Point mutations in a minibinder against an HTH LytTR-type domain-containing protein

The binder covers a surface formed by a helix, neighbouring strands and their connecting loops on an HTH LytTR-type domain-containing protein from Lactobacillales. All structures and effects on binding described here are computed predictions, and none has been measured.

Target sequence: MKVNFEQDDELSNDEVIINLRANSLSGDVLKLLQQLENWNEQLDMIPITTEDRTVMVQTSEILAIEVYGSELTIHTITKDYVSKGQLKTILERLNNNDFIQVAKSTVININQLDSLEAAFSGNMTAIMTNQLKISVSRKYLPELRRQLRM

Starting binder sequence: DLSAKLKSGGLSPDEVMEEALEIIEELLEKGDLDKAEPYLVEAFVFFRKHRKKFGKNAKKYKKKLERLDRRFEELEEEEKQ

Predicted structure:
């Protein structure tokens, strides 16, 4: 099997194109295609473009995403990343039922939710696994409850 | 906070879960939906986090939580009328 790397400057930093060329669609080729597809599905990572570089972040390590103006703060177990963009766009990239909106400008990962504390107004405070506190608006409790039920 | 009760060392996960179910049921019987919803959400979080610790009781607790959640939705719909 020959493996070649070809640089393509028109691709973004997080894009890779894999071309398989073979005489026929053999059983070995089918197995390789399945392994590549499984590898891609097992890589639960998304690209986060910060001011100076693009970082691949494991989605399981993301605690919450907050937006302020045109900036996203992606809170992870180890550190925060700041990226420009819209919350909707990042949610589409995540494509993951575990990321639930809890306020107009805030999404949490329910698998990283440690506990909840009641707030005075009926709002709640979500305590994430690294002790990060995220305000949960009362309006979003029904959807959070529905997702936790599943 | 249910996680705090567990960490204080006075209760097992099963005991915390059962206490939470009782509190939610009492709040729903009183019709206090504003207080019941936060407890119901917290109980689902606690169940998900500690599922493996419940062993054979996990199925029972999930069914009870789902029943209480349906009861909450029924009561919430009645208040809209």
């Amino acid at each position: 099997m020959k493996v070649n790397f070809e640089q393509d400057d028109e691709l973004s930093n997080d894009e890779v194109i894999i071309n398989l060329r073979a005489n026929s669609l053999s059983g070995d080729v089918l197995k390789l295609l399945q392994q590549l597809e499984n590898w891609n599905e097992q890589l639960d990572m998304i690209p986060i473009t910060t001011e100076d570089r693009t970082v691949m972040v494991q989605t399981s390590e993301i605690l919450a995403i907050e937006v302020y103006g045109s900036e996203l703060t992606i809170h992870t177990i180890t550190k925060d990343y700041v990226s420009k963009g819209q919350l909707k766009t990042i949610l589409e990239r995540l494509n993951n039922n575990d990321f639930i909106q809890v306020a107009k400008s805030t999404v949490i990962n329910i698998n990283q939710l440690d506990s909840l504390e009641a707030a005075f107004s009926g709002n709640m405070t979500a305590i994430m696994t690294n002790q990060l506190k995220i305000s949960v608006s009362r309006k979003y409790l029904p959807e959070l409850r529905r997702q936790l039920r599943m | 906070d249910l996680s705090a009760k567990l960490k204080s060392g006075g209760l097992s996960p099963d005991e915390v879960m059962e206490e939470a179910l009782e509190i939610i049921e009492e709040l729903l019987e009183k019709g206090d939906l504003d207080k019941a919803e936060p407890y119901l959400v917290e109980a689902f979080v606690f169940f998900r986090k500690h599922r493996k610790k419940f062993g054979k009781n996990a199925k029972k607790y999930k069914k009870k939580l789902e029943r209480l959640d349906r009861r909450f939705e029924e009561l919430e719909e009645e208040e809209k009328q």

On the target, this surface mixes hydrophobic residues (L113, L116, M124, L141, L144, L148) with acidic D114 and E117 and basic R138, R145 and R149. The 81-residue minibinder meets it mainly through helix 3, with further contacts from helix 4 and the N-terminus. Residues numbered above 81 always belong to the target, and all others named here belong to the binder. Each mutant is compared with the reference, the best design so far, which is initially the starting binder.

Mutant 1. K49->Q changes a helix 3 lysine that forms a salt bridge with target D114. What it produces is weaker predicted binding, and the reference stays. The glutamine hydrogen-bonds to the backbone of L113, but this neutral contact apparently does not make up for the lost charge pair.

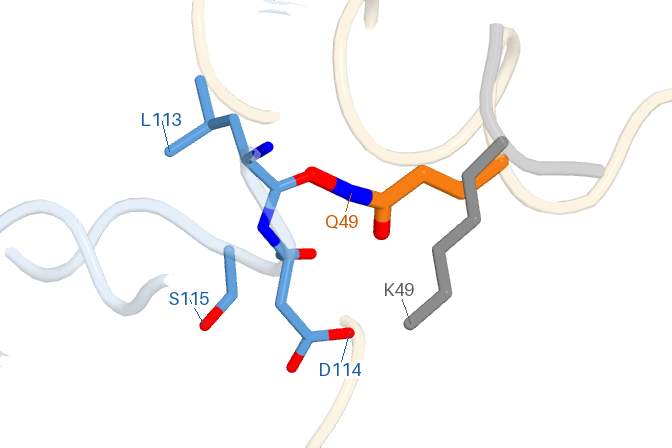
K49->Q near target L113, D114 and S115, with the old side chain in gray, the new one in orange and target residues in blue. The close-ups each come from a single predicted structure, whose polar contacts are dashed; only those that persist from model to model count as bonds in the text.

Mutant 2. F44->M replaces a helix 3 aromatic ring that rests against target R145, L148 and R149. The predicted verdict is a gain, and this mutant becomes the reference. Methionine keeps the same partners, while binder P38 and V41 gain contact with target L141. A flexible hydrophobic chain may let helix 3 settle more closely than the rigid ring does.

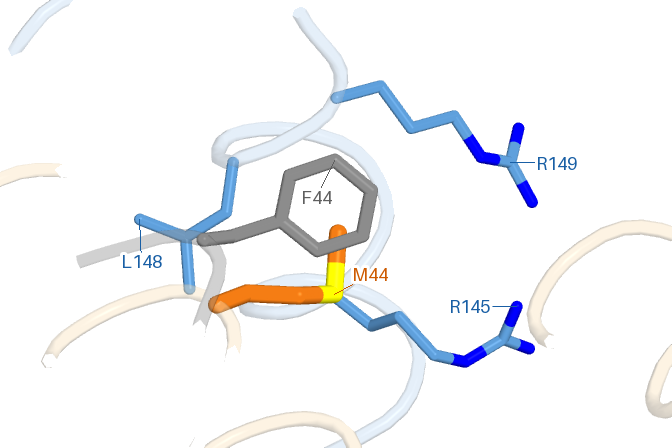
F44->M with target R145, L148 and R149.

Mutant 3. P38->Q removes a helix 3 proline in contact with target M124, R138 and L141. The mutation seems to help binding in the model and is carried forward. Glutamine retains the M124 contact and adds a hydrogen bond to the backbone of G122. Its amide can plausibly satisfy an exposed backbone group in that target loop, which proline cannot do.

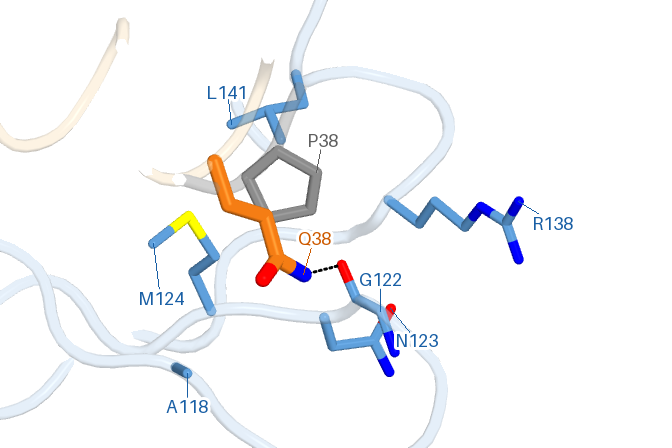
P38->Q with target G122, M124, R138 and L141.

Mutant 4. V45->E/R48->L alters two helix 3 residues. V45 sits against target L113, S115, L116 and L148, while R48 touches I110 and hydrogen-bonds to N111. The pair produces much weaker predicted binding and is dropped. E45 keeps only L113 and L116, and L48 turns to L148 and M150. Placing a carboxylate among leucines is probably costly, although this mutant alone cannot separate the two mutations.

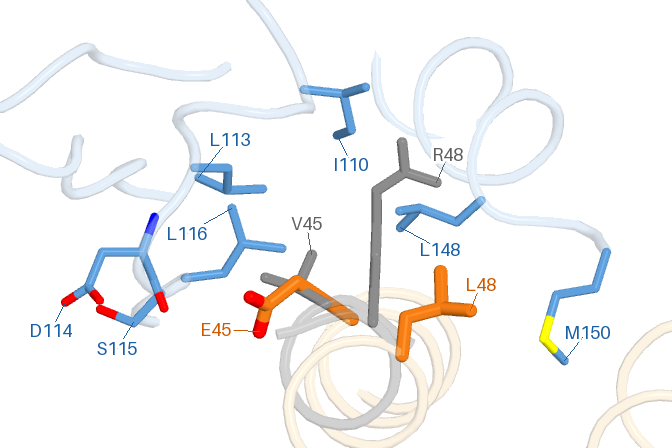
V45->E/R48->L with target I110, L113, L116, L148 and M150.

Mutant 5. V45->Q changes only the valine that lies among target L113, S115, L116 and L148. The computed verdict is a large loss, so valine stays. Glutamine hydrogen-bonds to the backbone of I110 and L113 but gives up the hydrophobic contacts. The binder shifts, and its Q38 loses the bond to G122. The site appears to need a nonpolar side chain, even when a polar one can find partners.

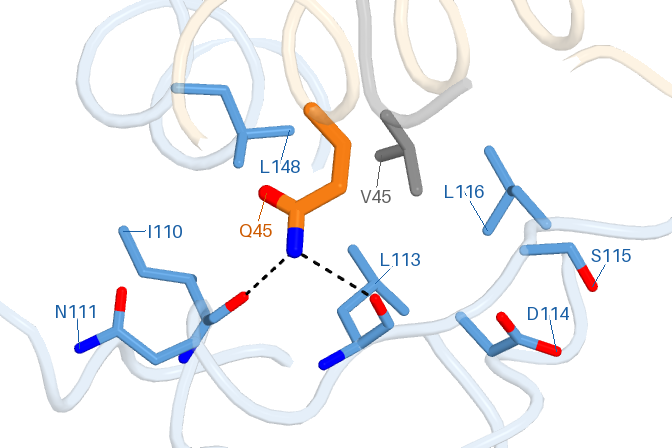
V45->Q with target I110, L113, L116 and L148.

Mutant 6. K49->R exchanges the lysine paired with target D114 for another basic residue. In the model this seems not to matter for binding, and lysine is retained. Arginine keeps the salt bridge and also lies against D114. Together with mutant 1, this suggests that the positive charge matters more than the group carrying it.

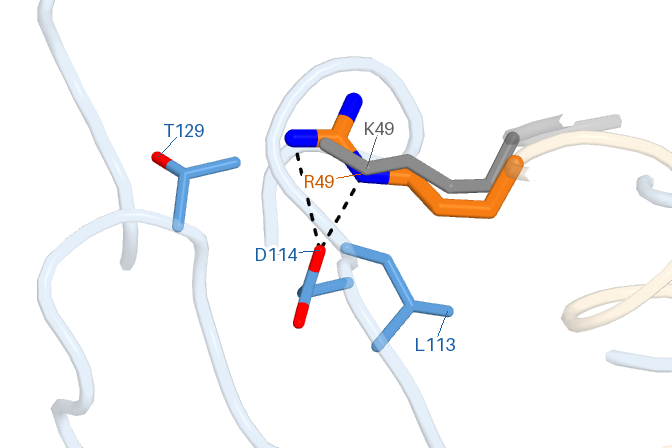
K49->R with target L113, D114 and T129.

Mutant 7. D1->Y/L40->E changes the N-terminal aspartate, which touches the like-charged target E117, and a helix 3 leucine that grazes R145. The result is much weaker predicted binding, and neither mutation is kept. Y1 only brushes L116. E40 lies against R145 without forming a salt bridge, and binder E76 takes over from E73 in pairing with that arginine. The added acid may disturb the arrangement around R145, but neither mutation is tested alone.

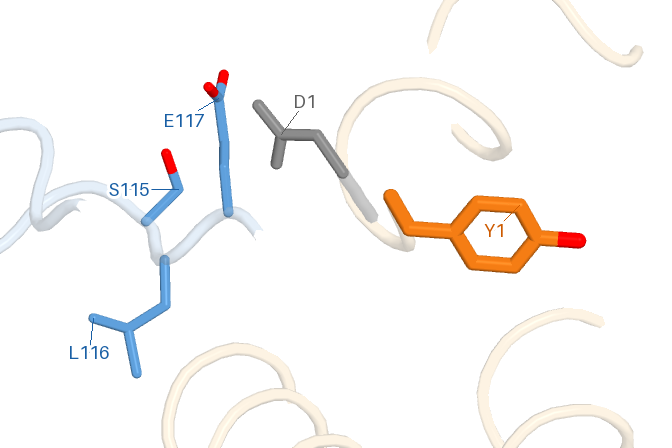
D1->Y with target S115, L116 and E117.

Mutant 8. R48->L on its own removes the arginine that touches target I110 and hydrogen-bonds to N111. The predicted verdict is neutral, and the reference is unchanged. Leucine contacts M150 instead, so either the original contacts contribute little or the new one offsets them. This points to V45->E as the main source of the loss in mutant 4.

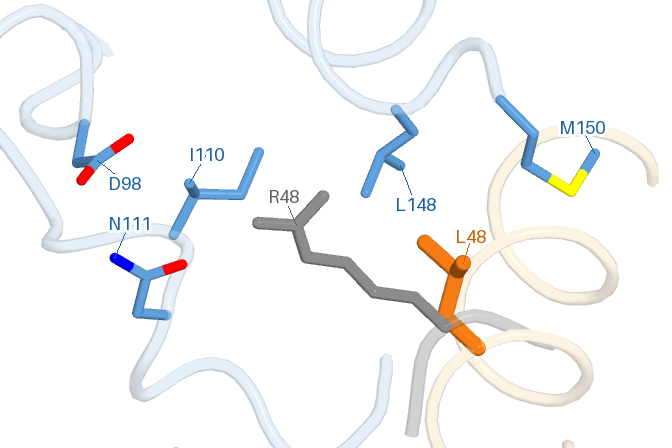
R48->L with target I110, N111 and M150.

Mutant 9. E42->D/V45->S shortens a helix 3 glutamate that skims target L116 and puts a hydroxyl in place of the valine among L113, L116 and L148. The pair seems to hurt modelled binding severely and is discarded. D42 touches S115 and hydrogen-bonds to the L116 backbone, but S45 hardly reaches its neighbours and the binder shifts. The loss fits the other polar replacements of V45, though a contribution from D42 cannot be excluded.

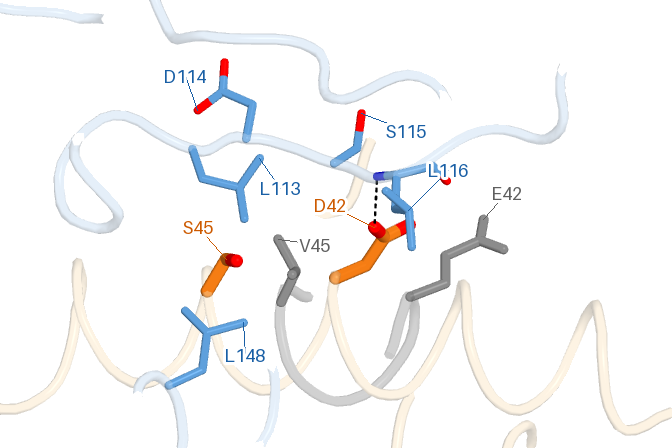
E42->D/V45->S with target L113, S115, L116 and L148.

Mutant 10. E37->I replaces a helix 3 glutamate that contacts target L141 and P142 and forms a salt bridge with R145. What it produces is far weaker predicted binding, so glutamate stays. Isoleucine touches R145 but cannot pair with its charge. The binder moves, losing the bond from Q38 to G122 and a salt bridge from D34 to R138. The pairing of E37 with R145 probably helps hold helix 3 in position.

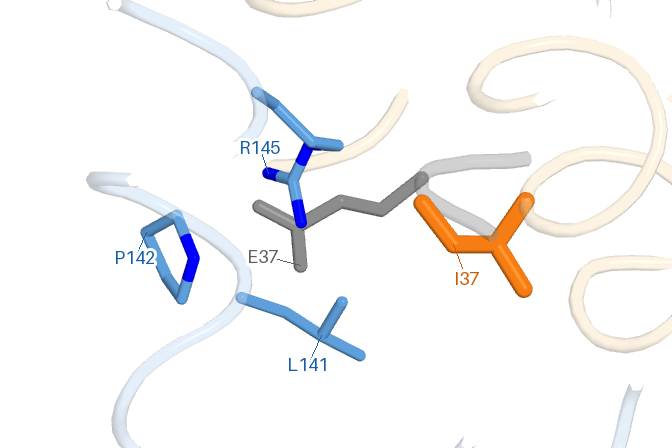
E37->I with target L141, P142 and R145.

Mutant 11. D1->R/D69->E reverses the charge beside target E117 and lengthens a helix 4 aspartate that bridges to R145 and R149. The computed verdict is a loss, and both mutations are dropped. R1 makes only glancing contact with E117 and forms no salt bridge, while E69 keeps both arginine partners. These contacts do not explain the loss, which cannot be assigned to either mutation.

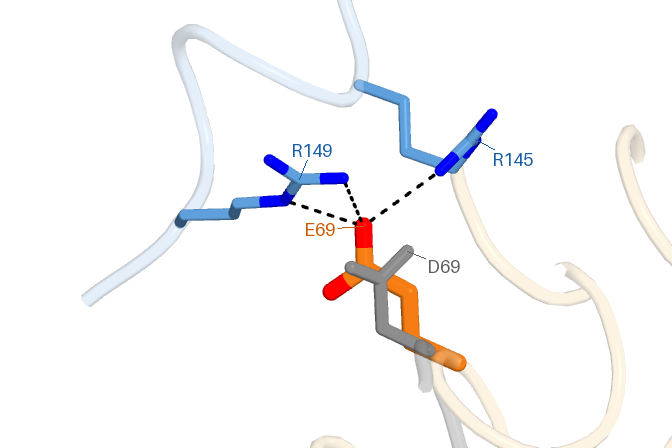
D69->E with target R145 and R149.

Mutant 12. F72->M changes a helix 4 ring that rests on target R145. It seems to make little difference to predicted binding, and phenylalanine remains. Methionine has only marginal contact with R145, and binder E76 replaces E73 in a salt bridge to it. Close contact from the ring thus appears dispensable.

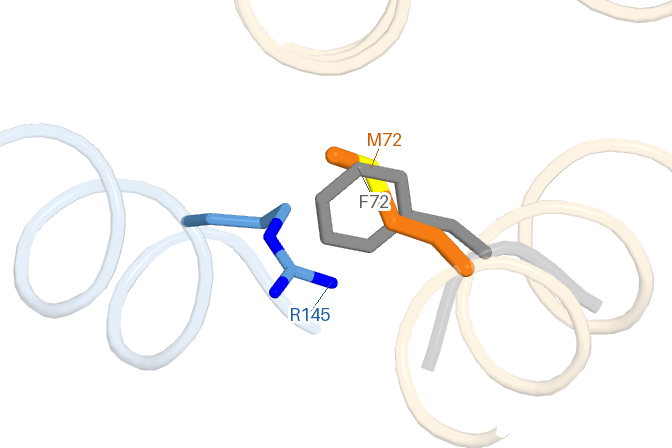
F72->M with target R145.

Mutant 13. Q38->L replaces the glutamine that touches target M124 and hydrogen-bonds to the G122 backbone. The model gives weaker binding, and glutamine is kept. Leucine still contacts M124 but cannot make the hydrogen bond, and new contacts between binder D34 and target R138 do not compensate. This supports the idea that the gain in mutant 3 comes from the amide and not simply from removing proline.

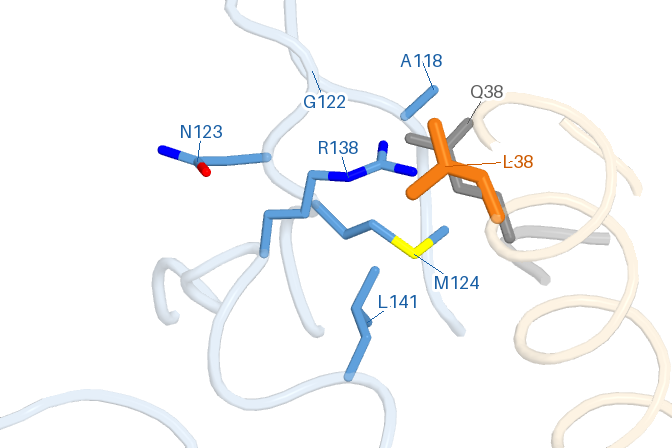
Q38->L with target G122, M124 and R138.

Mutant 14. F72->W enlarges the helix 4 ring lying against target R145. The predicted verdict is a loss, so the reference stands. Tryptophan keeps the R145 contact and gains no other, while binder E37 loses touch with P142. Since methionine is tolerated here, excess bulk is a possible cause, although the contacts give little evidence.

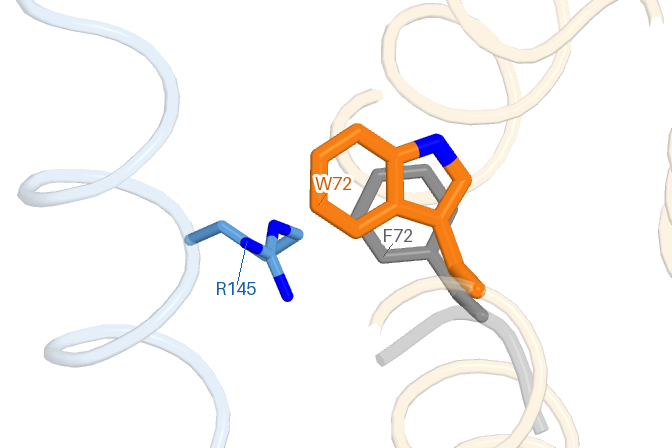
F72->W with target R145.

Mutant 15. V41->L/E42->M changes adjacent helix 3 residues. V41 contacts target L116, L141, L144 and R145, whereas E42 only skims L116. The pair seems to help predicted binding and becomes the reference. L41 exchanges L116 for M124 and keeps its other partners, while M42 lies against both L116 and M124. Together they probably cover the hydrophobic patch more fully and remove a charge from its edge, but their separate contributions are unknown.

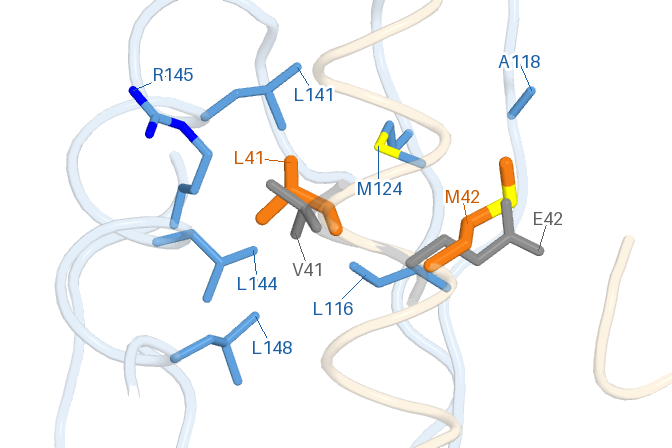
V41->L/E42->M with target L116, M124, L141, L144 and R145.

Mutant 16. F47->Y/E73->S adds a hydroxyl to a helix 3 ring touching target M150 and removes a helix 4 glutamate that bridges to R145 and R149. Predicted binding is essentially unaltered, and neither mutation is adopted. Y47 keeps the M150 contact, while S73 scarcely reaches the arginines. Binder E37 and D69 may already supply enough negative charge there.

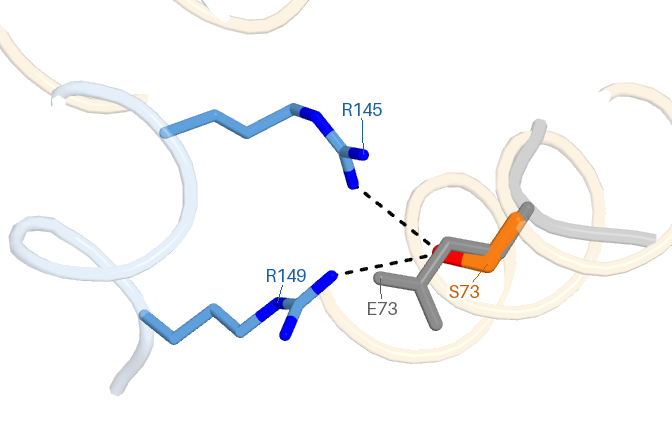
E73->S with target R145 and R149.

Mutant 17. D34->E/E73->S lengthens a helix 3 aspartate that has no persistent target contact in the reference, and again removes the glutamate paired with R145 and R149. The computed verdict is neutral, and the reference stays. E34 reaches target R138 to form a salt bridge, and S73 hydrogen-bonds to R145. The two effects could cancel, or both could be small.

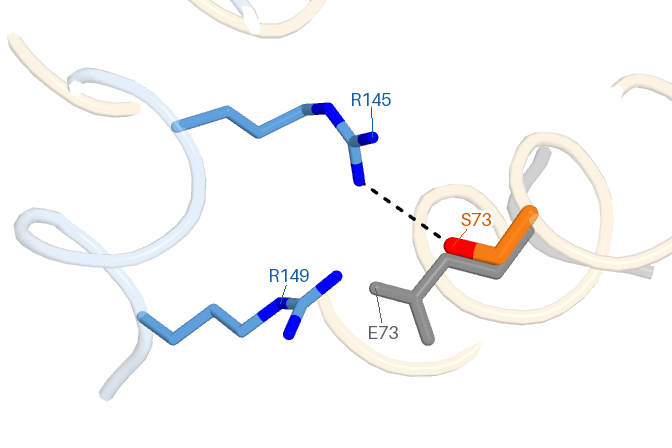
E73->S with target R145 and R149.

Mutant 18. E73->S alone removes the salt bridges from this position to target R145 and R149. In the model it seems not to matter for binding, and it is not carried forward. Serine again hydrogen-bonds to R145. The E73 salt bridges therefore appear replaceable, which implies that F47->Y and D34->E also have little effect in the preceding mutants.

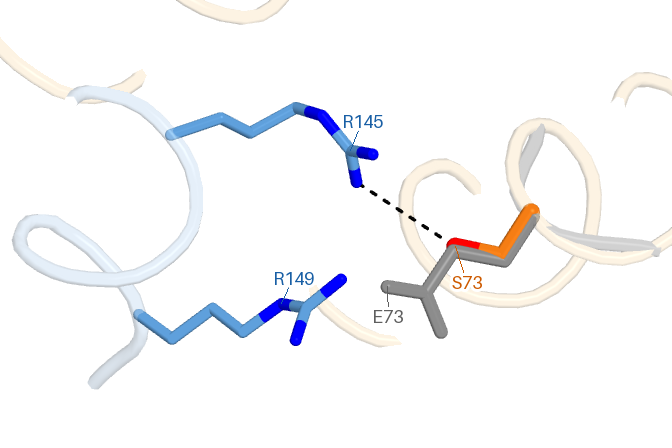
E73->S with target R145 and R149.

The best design overall is mutant 15, which carries P38->Q/V41->L/E42->M/F44->M, all in helix 3. It is predicted to bind far better than the starting binder, and its interface is modelled with confidence.

Final binder sequence: DLSAKLKSGGLSPDEVMEEALEIIEELLEKGDLDKAEQYLLMAMVFFRKHRKKFGKNAKKYKKKLERLDRRFEELEEEEKQ

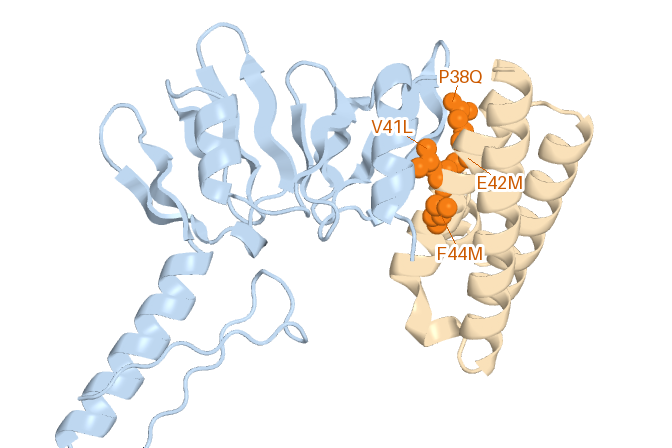
The final complex, with the target in pale blue, the binder in pale orange and the side chains that differ from the start as orange spheres.

The predictions favor a binder helix that lays nonpolar side chains across the target's hydrophobic patch. Valine at binder position 45 sits among L113, L116 and L148, and methionine is preferred to phenylalanine at 44, beside R145 and L148. L41 and M42, favored as a pair, cover L116, M124, L141 and L144.

Around this patch, the predictions favor specific polar partners: glutamate at 37 for target R145, glutamine at 38 for the G122 backbone, and lysine or arginine at 49 for D114. Binder D69 pairs with R145 and R149, although its contribution is not isolated. Positions 48 and 73 tolerate the replacements tried, as does 72 with methionine.

The changes to avoid, according to the predictions, are polar or charged residues at 45, a hydrophobic replacement for E37 or Q38, loss of the positive charge at 49, and tryptophan at 72. New hydrogen bonds elsewhere do not appear to compensate for uncovering the target's leucines.